Fitting a minibinder to a ParE-like toxin

How can a small helical protein grip a surface where oily side chains lie among charges of both signs? That is the problem posed by this site on a ParE-like toxin domain protein from a bacterial type II toxin-antitoxin system. Much of the site is loop, and a binder has to cover its hydrophobic residues while leaving the charged ones with either water or a partner.

The target sequence is MKAPENPVQVVQERQFRVAYKKLHPHQKSAVNQAIRDLVENPLAGKEKAGDLRGIFVHKFSCAGTEYLLAYLWDPQTRVLLALGVHENFYRDLKR

The starting minibinder, 79 residues long, is MTLREKIEELYELFKKGKAKEFMQEIFAEYSVDTVRDGLVKFMEENFSENLTETEGDFQLFAKIQLRRQELADEYAANQ

Predicted starting complex, target first:
């Protein structure tokens, strides 16, 4: 490694960005910590099975509410796919 | 087979972990927007208010496949 000393890049997909922007500051802080956790350890979430192999879901709590963060990763990248509370996370296919 | 019948088969294959190849066959026949509309309608008609884990996983699978196909189409259009 030469010029870049922090090789892990975080890419945010549109659905993640939209959900993140709606959050209050304390919720954003919790999500930011969840992002740091999966950057440090890509296995912080659980890998889904079957046709979702390679997709990970990290569960975390903020103020008594459980959030789900779906992501992909390789050694240099974390791709944040989606964010939401349990029900909203799985319902929203509409753009 | 109609698109709806293919989506119904896709869901049965998804439950068996065998949906990826069939999803690619669907995208070979239909635009991403057409497939999205069909998937939304299928889920609205067949999925419960409180999604089961399988239903939620299928929704996540659909979301990812639609996005990947959108990116593939954009790449092809720019070649």
């Amino acid at each position: 490694m030469k010029a870049p000393e922090n090789p892990v890049q975080v890419v945010q997909e549109r659905q993640f960005r939209v959900a993140y922007k709606k959050l209050h500051p304390h919720q954003k802080s919790a999500v930011n910590q969840a992002i740091r956790d999966l950057v440090e350890n890509p296995l912080a979430g659980k890998e889904k099975a079957g046709d979702l192999r390679g997709i990970f879901v990290h569960k975390f709590s903020c103020a008594g509410t459980e959030y789900l963060l779906a992501y992909l990763w390789d050694p240099q990248t974390r791709v944040l796919l989606a964010l939401g509370v349990h029900e909203n996370f799985y319902r929203d296919l509409k753009r | 087979m109609t698109l709806r019948e293919k989506i119904e088969e896709l869901y049965e294959l998804f439950k068996k972990g065998k949906a990826k190849e069939f999803m690619q066959e669907i995208f070979a026949e239909y635009s991403v927007d057409t497939v999205r509309d069909g998937l939304v309608k299928f889920m609205e008609e067949n999925f419960s208010e409180n999604l089961t884990e399988t239903e939620g996983d299928f929704q996540l699978f659909a979301k990812i496949q639609l996005r990947r196909q959108e990116l593939a189409d954009e790449y092809a259009a720019n070649q």

All structures and effects on binding here are computed predictions, not measurements. Each mutant is made from the running best and compared with it, and every swap is in the binder.

What happens with K18I and R68Y together? Binder K18, in helix 2, makes a backbone hydrogen bond to target D51, and binder R68, in helix 4, grazes target L72. The modelled interface deteriorates sharply. The mutant cannot be placed reliably on the target, so there are no new contacts to show which swap is responsible.

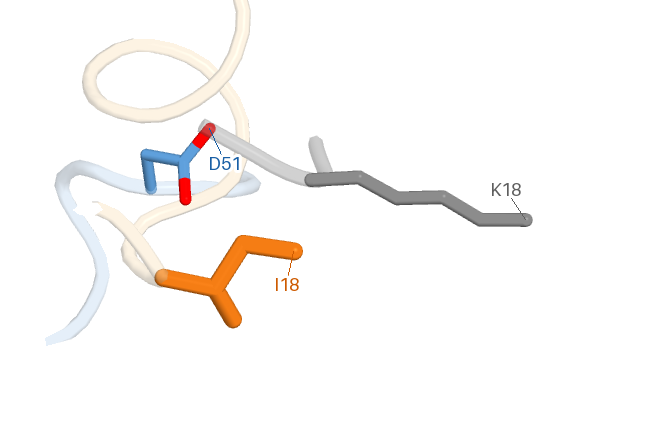
K18I is laid onto the earlier design's pose, with the old side chain gray, the new one orange and target D51 blue. The close-ups each come from a single predicted structure, whose polar contacts are dashed; some don't hold up in repeat predictions, and the text doesn't count them.

How does L51P fare? This leucine sits in the loop before helix 4 and rests against target Y90. The modelled interaction is essentially unchanged, and the swap is not kept. Proline only brushes Y90, suggesting that the leucine's fuller contact adds little.

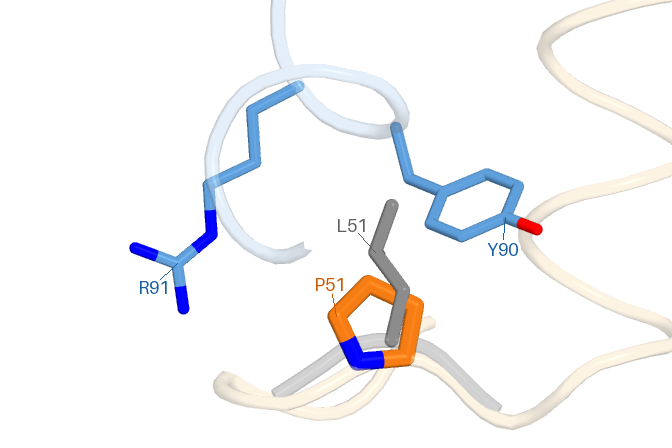
L51P is shown with target Y90 and R91.

What about two aromatic residues in that loop, N50W and L51Y? The asparagine lightly touches target E87 and R91, while the leucine meets target Y90. The pair is expected to hurt and is dropped. Tyrosine lies against both Y90 and R91, and tryptophan skims R91, contacts that do not explain the decline.

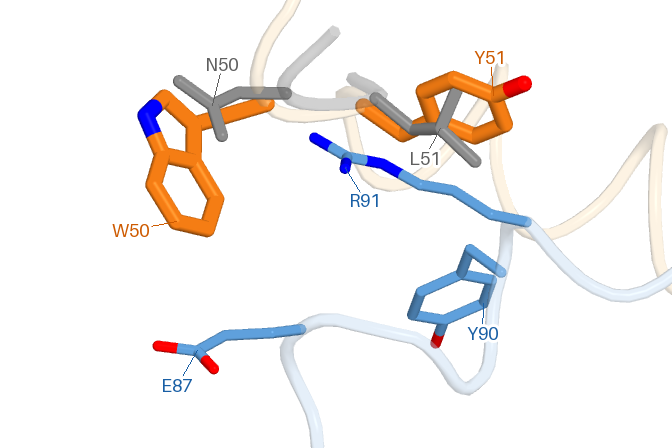
N50W and L51Y appear beside target E87, Y90 and R91.

What does Q59V do in helix 4? The glutamine hydrogen-bonds to the backbone of target Y90 and packs against that residue and target L93. The modelled interface improves, and this mutant becomes the running best. Valine keeps only the Y90 packing, but binder R36 now meets target K94 and binder L66 meets L93. A compact nonpolar residue may let this target loop settle more comfortably.

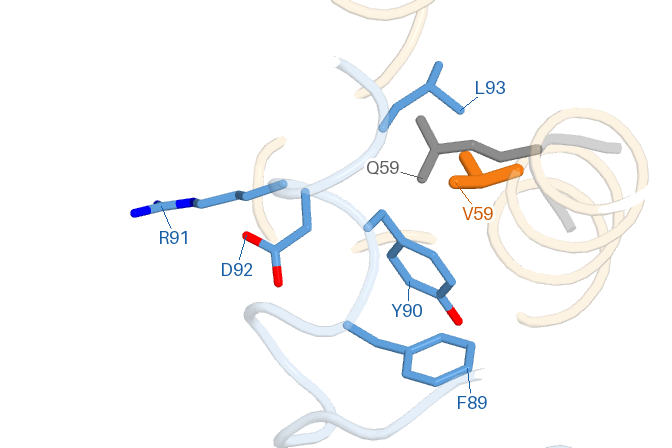
Q59V is shown with the target stretch from F89 to L93.

How do L13E and I64V work together? Binder L13, in helix 1, just reaches target D51, and binder I64, in helix 4, presses on target I55. The modelled interaction gets much weaker, so neither swap stays. Both new residues keep the same partners. Glutamate may repel D51, or the shorter valine may leave a gap, but the effects cannot be separated.

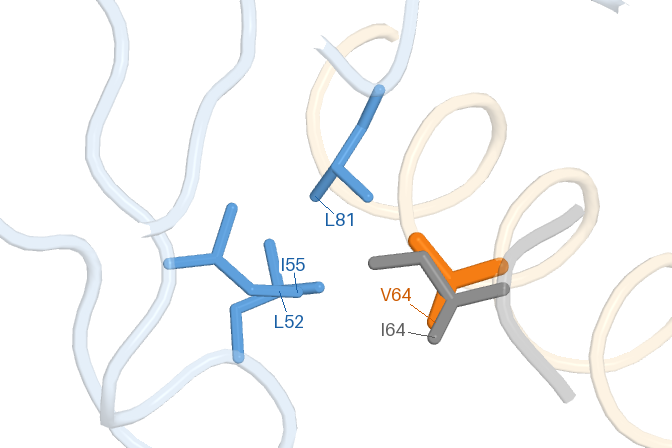
I64V is shown among target L52, I55 and L81.

What follows from M43V, in helix 3, where methionine leans on target L93? The change is computed to be about neutral, and the running best keeps methionine. Valine makes only glancing contact with target R91 and L93, so the long side chain seems dispensable here.

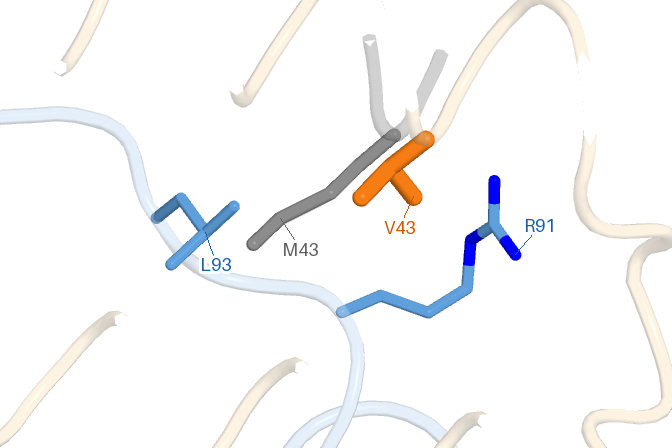
M43V appears with target R91 and L93.

How does the site respond to L60F? This helix 4 leucine nestles against target L52 and A70. The swap is computed to be strongly unfavorable and is discarded. Phenylalanine keeps both partners and adds target A82 and F89, yet binder L66 leaves target L93 and binder E70 loses its salt bridge to target R14. The ring probably makes room for itself by shifting the helix.

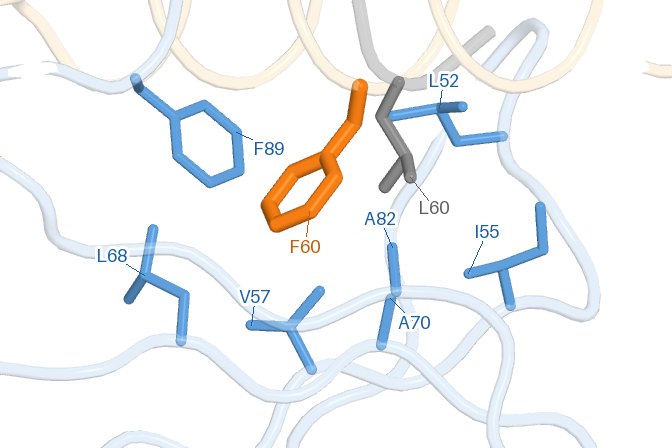
L60F is shown with target residues including L52, A70, A82 and F89.

What is the effect of K20N in helix 2? The lysine lies against target D51 and makes a backbone hydrogen bond to it. The mutant is expected to be a weaker binder, so lysine stays. Asparagine retains those contacts and adds a hydrogen bond to D51, but binder R36, K63 and E70 lose links to target K94, F89 and R14, respectively. The local gain may come at the cost of the overall fit.

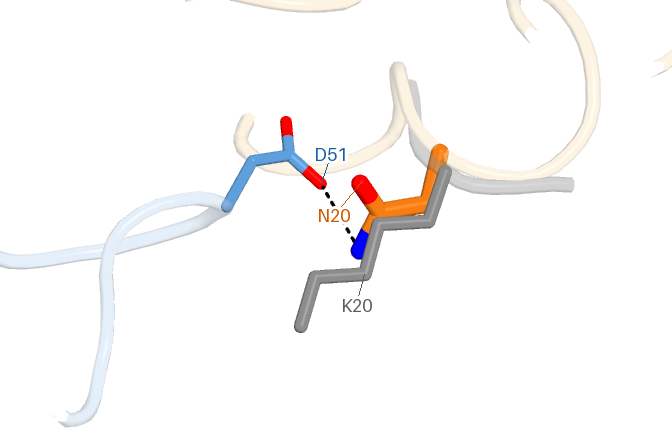
K20N is shown next to target D51.

What comes of I64Y, where the isoleucine rests on target I55? The modelled interface deteriorates greatly, and the swap is set aside. Tyrosine reaches target L72 as well as I55, while binder L60 parts from target A70 and helix 3 loses packing with target L93 and K94. The larger, more polar side chain likely props the surfaces apart.

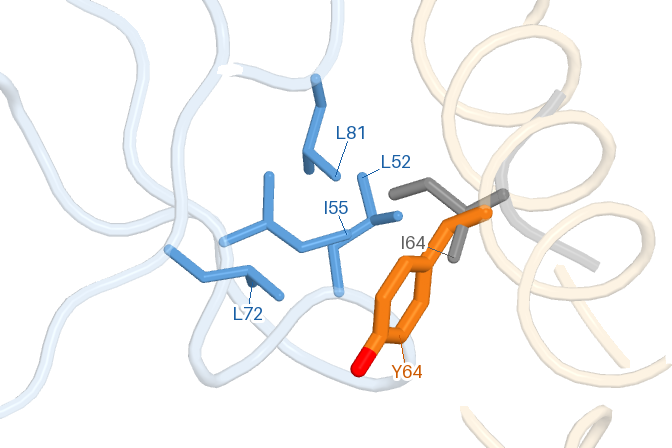
I64Y appears among target L52, I55, L72 and L81.

How do L51R and D57E fare as a pair? Binder L51 touches target Y90, while binder D57, in helix 4, forms a salt bridge with target K48 and contacts target L52. They are expected to hurt considerably, and neither is kept. Glutamate preserves the bridge, though binder E53 loses its own to K48. Arginine hydrogen-bonds to the backbone of target L93 but comes close to target K94, making charge repulsion one possible cause.

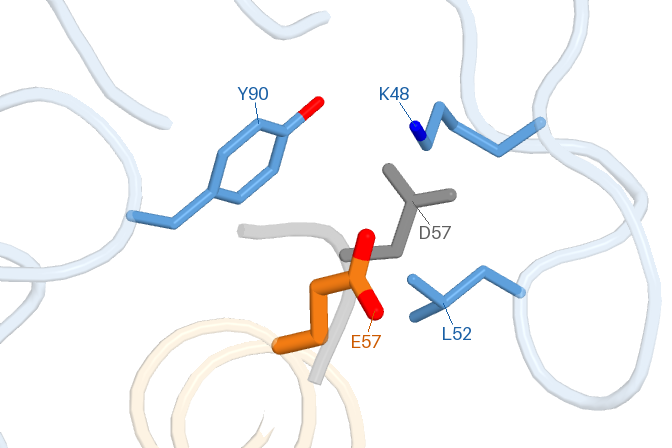
D57E is shown with target K48, L52 and Y90.

What about A62Y with R68V, both in helix 4? The alanine grazes target L93, and the arginine has no consistent partner in the running best. This mutant is expected to be a far weaker binder and is dropped. No dependable bound arrangement emerges. Tyrosine might crowd the target loop, although the loss of arginine could also matter.

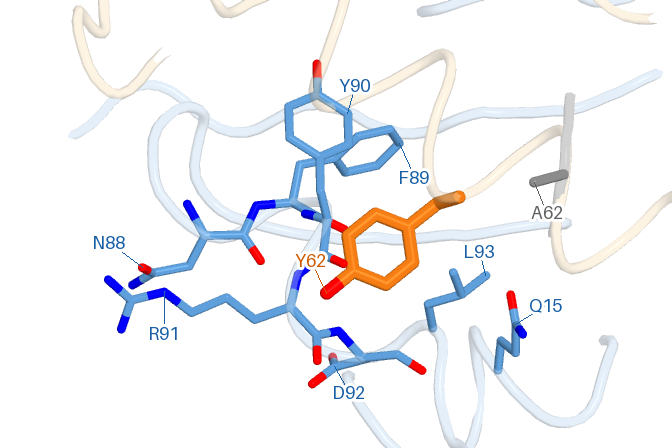
A62Y is laid onto the earlier design's pose, with target Q15 and N88 through L93.

What happens when F14I is combined with K63M? Binder F14, in helix 1, covers target D51 and L52. Binder K63, in helix 4, hydrogen-bonds to the backbone of target F89 and lies along target L93. The modelled interaction weakens sharply, leaving the running best in place. Isoleucine scarcely reaches D51, and methionine contacts target Q15, A82, F89 and L93 without the hydrogen bond. Losing either the ring or the amine could account for this.

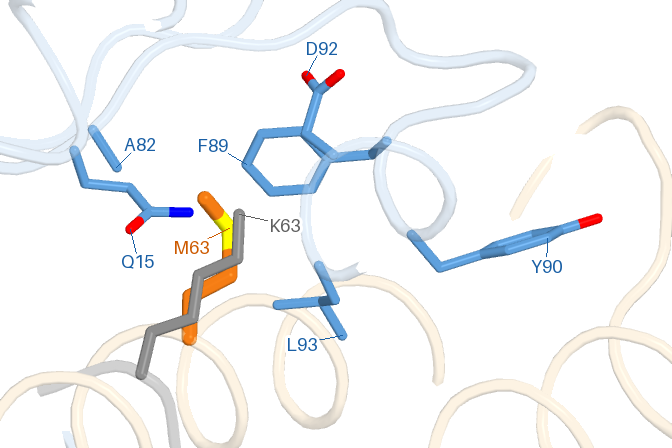
K63M is shown with target residues including Q15, A82, F89 and L93.

What does R67S change? In the running best, this helix 4 arginine sits near target R14, another positive residue. The swap is computed to be favorable and is carried forward. Serine hydrogen-bonds to the backbone of target Q15, binder R68 gains a salt bridge to target E13, and binder L71 settles against R14. Removing a long, positive side chain probably lets the helix approach more easily.

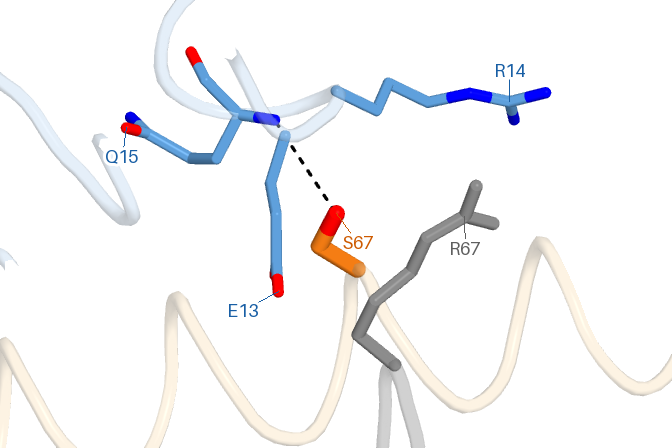
R67S appears beside target E13, R14 and Q15.

How does M43V behave alongside L71A? Binder M43 now contacts target Y90 and L93, and binder L71, in helix 4, touches target R14. The modelled interaction gets stronger, and both swaps join the running best. Alanine only skims R14, while valine packs against target R91, which also gains contacts with binder S48 and V59. M43V alone was neutral earlier, hinting at a role for L71A, but the background has changed too, so the credit is uncertain.

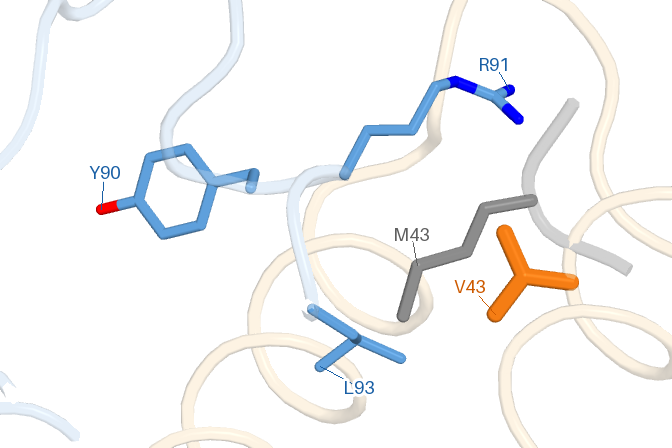
M43V is shown with target Y90, R91 and L93.

What results from E49Q with L51P in the binder's loop? The glutamate brushes target R91, and the leucine lies against target Y90 and R91. The pair is expected to help, and both are kept. Glutamine still only brushes R91 and proline rests on Y90, while binder D33 gains a salt bridge to target R95 and binder V40 meets target L93 and K94. The altered loop may seat helix 3 better, though neither swap is isolated in this background.

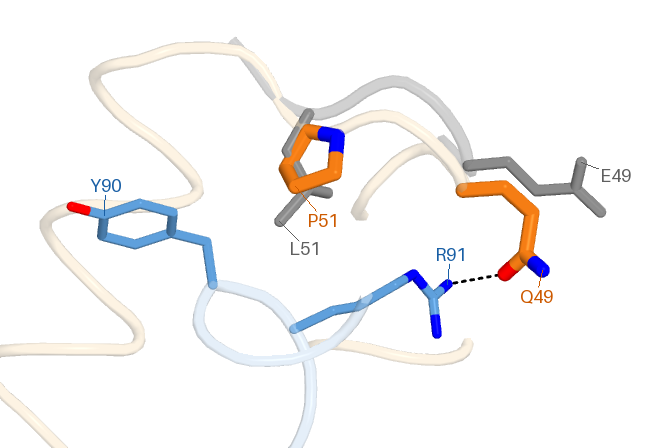
E49Q and L51P appear with target Y90 and R91.

How do A62V and S67K fare? The alanine sits against target L93, and the serine touches target Q15 and bonds to its backbone. The modelled interface deteriorates markedly, so both are discarded. Valine still meets L93, but lysine hardly reaches Q15 and the hydrogen bond is gone. A long, positive residue near target R14 may again be a liability, and valine's bulk may contribute.

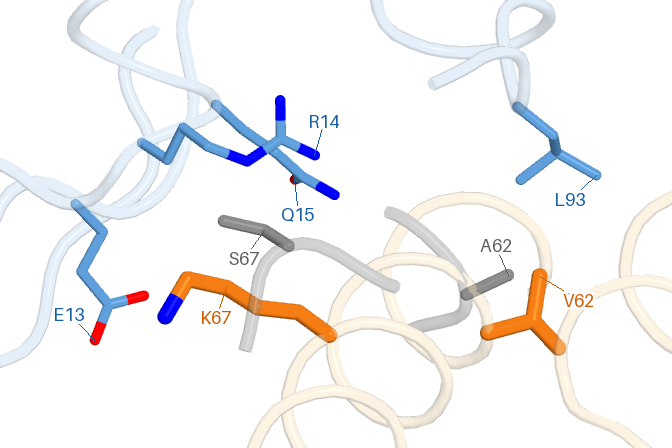
A62V and S67K are shown with target E13, R14, Q15 and L93.

What about K63L with E74R? Binder K63 now hydrogen-bonds to the backbones of target F89 and D92, and binder E74, in helix 4, forms a salt bridge with target R14. The combination is computed to be highly unfavorable and is not kept. Leucine merely packs against D92, and arginine finds no steady partner. Each swap removes a polar attraction, so either could be responsible.

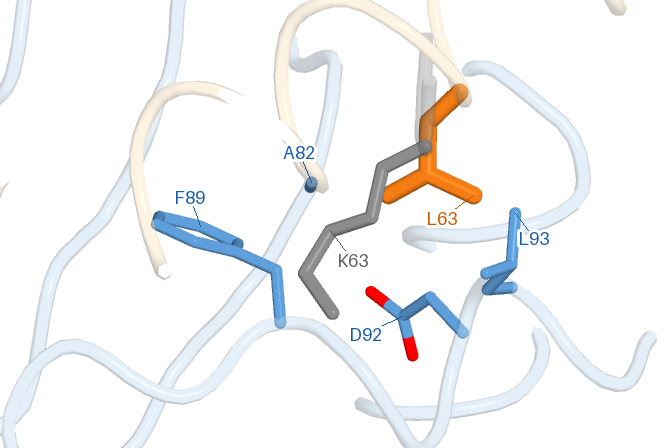
K63L appears among target A82, F89, D92 and L93.

What is the effect of D57A, where the aspartate pairs with target K48 and touches target L52? The modelled interaction stays about the same, and the running best retains aspartate. Alanine loses the salt bridge and only grazes L52. The bridge may be worth little because water competes well for both charges.

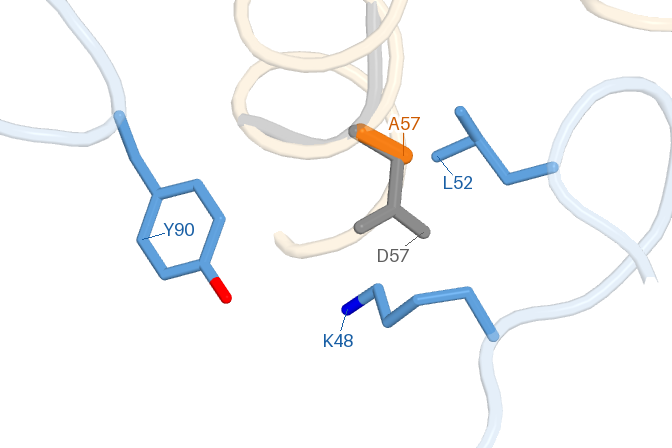
D57A is shown beside target K48, L52 and Y90.

How does I64W fare, with the isoleucine now resting against target I55 and L81? The mutant is expected to be a much weaker binder, and isoleucine stays. Tryptophan keeps both partners, but binder K63 loses its packing with target F89 and L93, and binder F47 loses its backbone hydrogen bond to target R91. As with tyrosine, extra bulk seems to disturb the fit elsewhere.

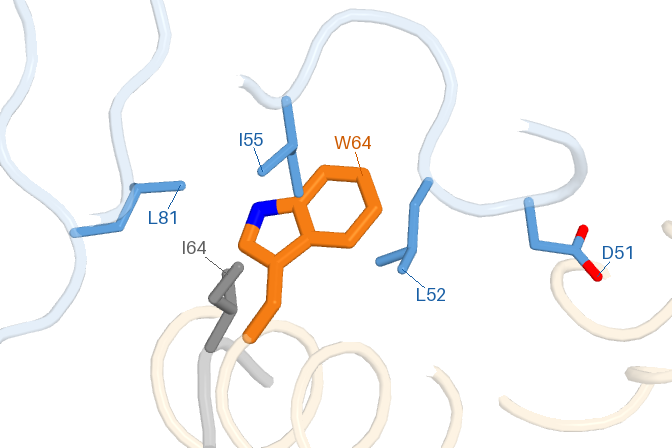
I64W is shown with target D51, L52, I55 and L81.

The best design of the series carries M43V, E49Q, L51P, Q59V, R67S and L71A. It is expected to be a far stronger binder than the start, and its interface is predicted with confidence.

Its sequence is MTLREKIEELYELFKKGKAKEFMQEIFAEYSVDTVRDGLVKFVEENFSQNPTETEGDFVLFAKIQLSRQEAADEYAANQ

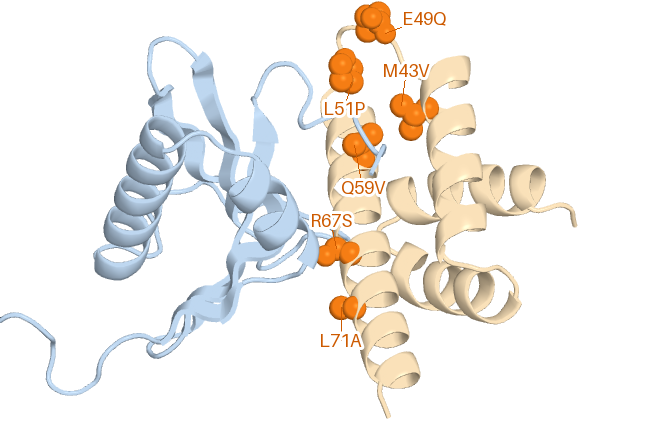
The whole final complex has the target in pale blue and the binder in pale orange, with side chains that differ from the start as orange spheres.

What, then, does this target want? The predictions favor a helix 4 that lays moderately sized aliphatic residues on the hydrophobic surface: valine at 59 against target Y90, R91 and L93, leucine at 60 against target L52, F89 and Y90, and isoleucine at 64 against target I55 and L81. Aromatic replacements at 60 and 64 are strongly disfavored, even when they touch more residues. Nearby, binder F14, F61 and K20 surround target D51, which also takes backbone hydrogen bonds from binder K18 and A19.

Around that center, the predictions favor a small hydrogen-bonding residue at 67, facing target Q15, over a long positive one near target R14. Evidence from paired swaps, which is less certain, supports keeping alanine at 62, lysine at 63 to bond with the target's loop backbone, and an acid at 74 to pair with R14. Compact residues suffice at binder positions 43, 51 and 71, and the salt bridge at 57 appears optional. Above all, the predictions argue against gaining a local contact at the expense of the wider fit.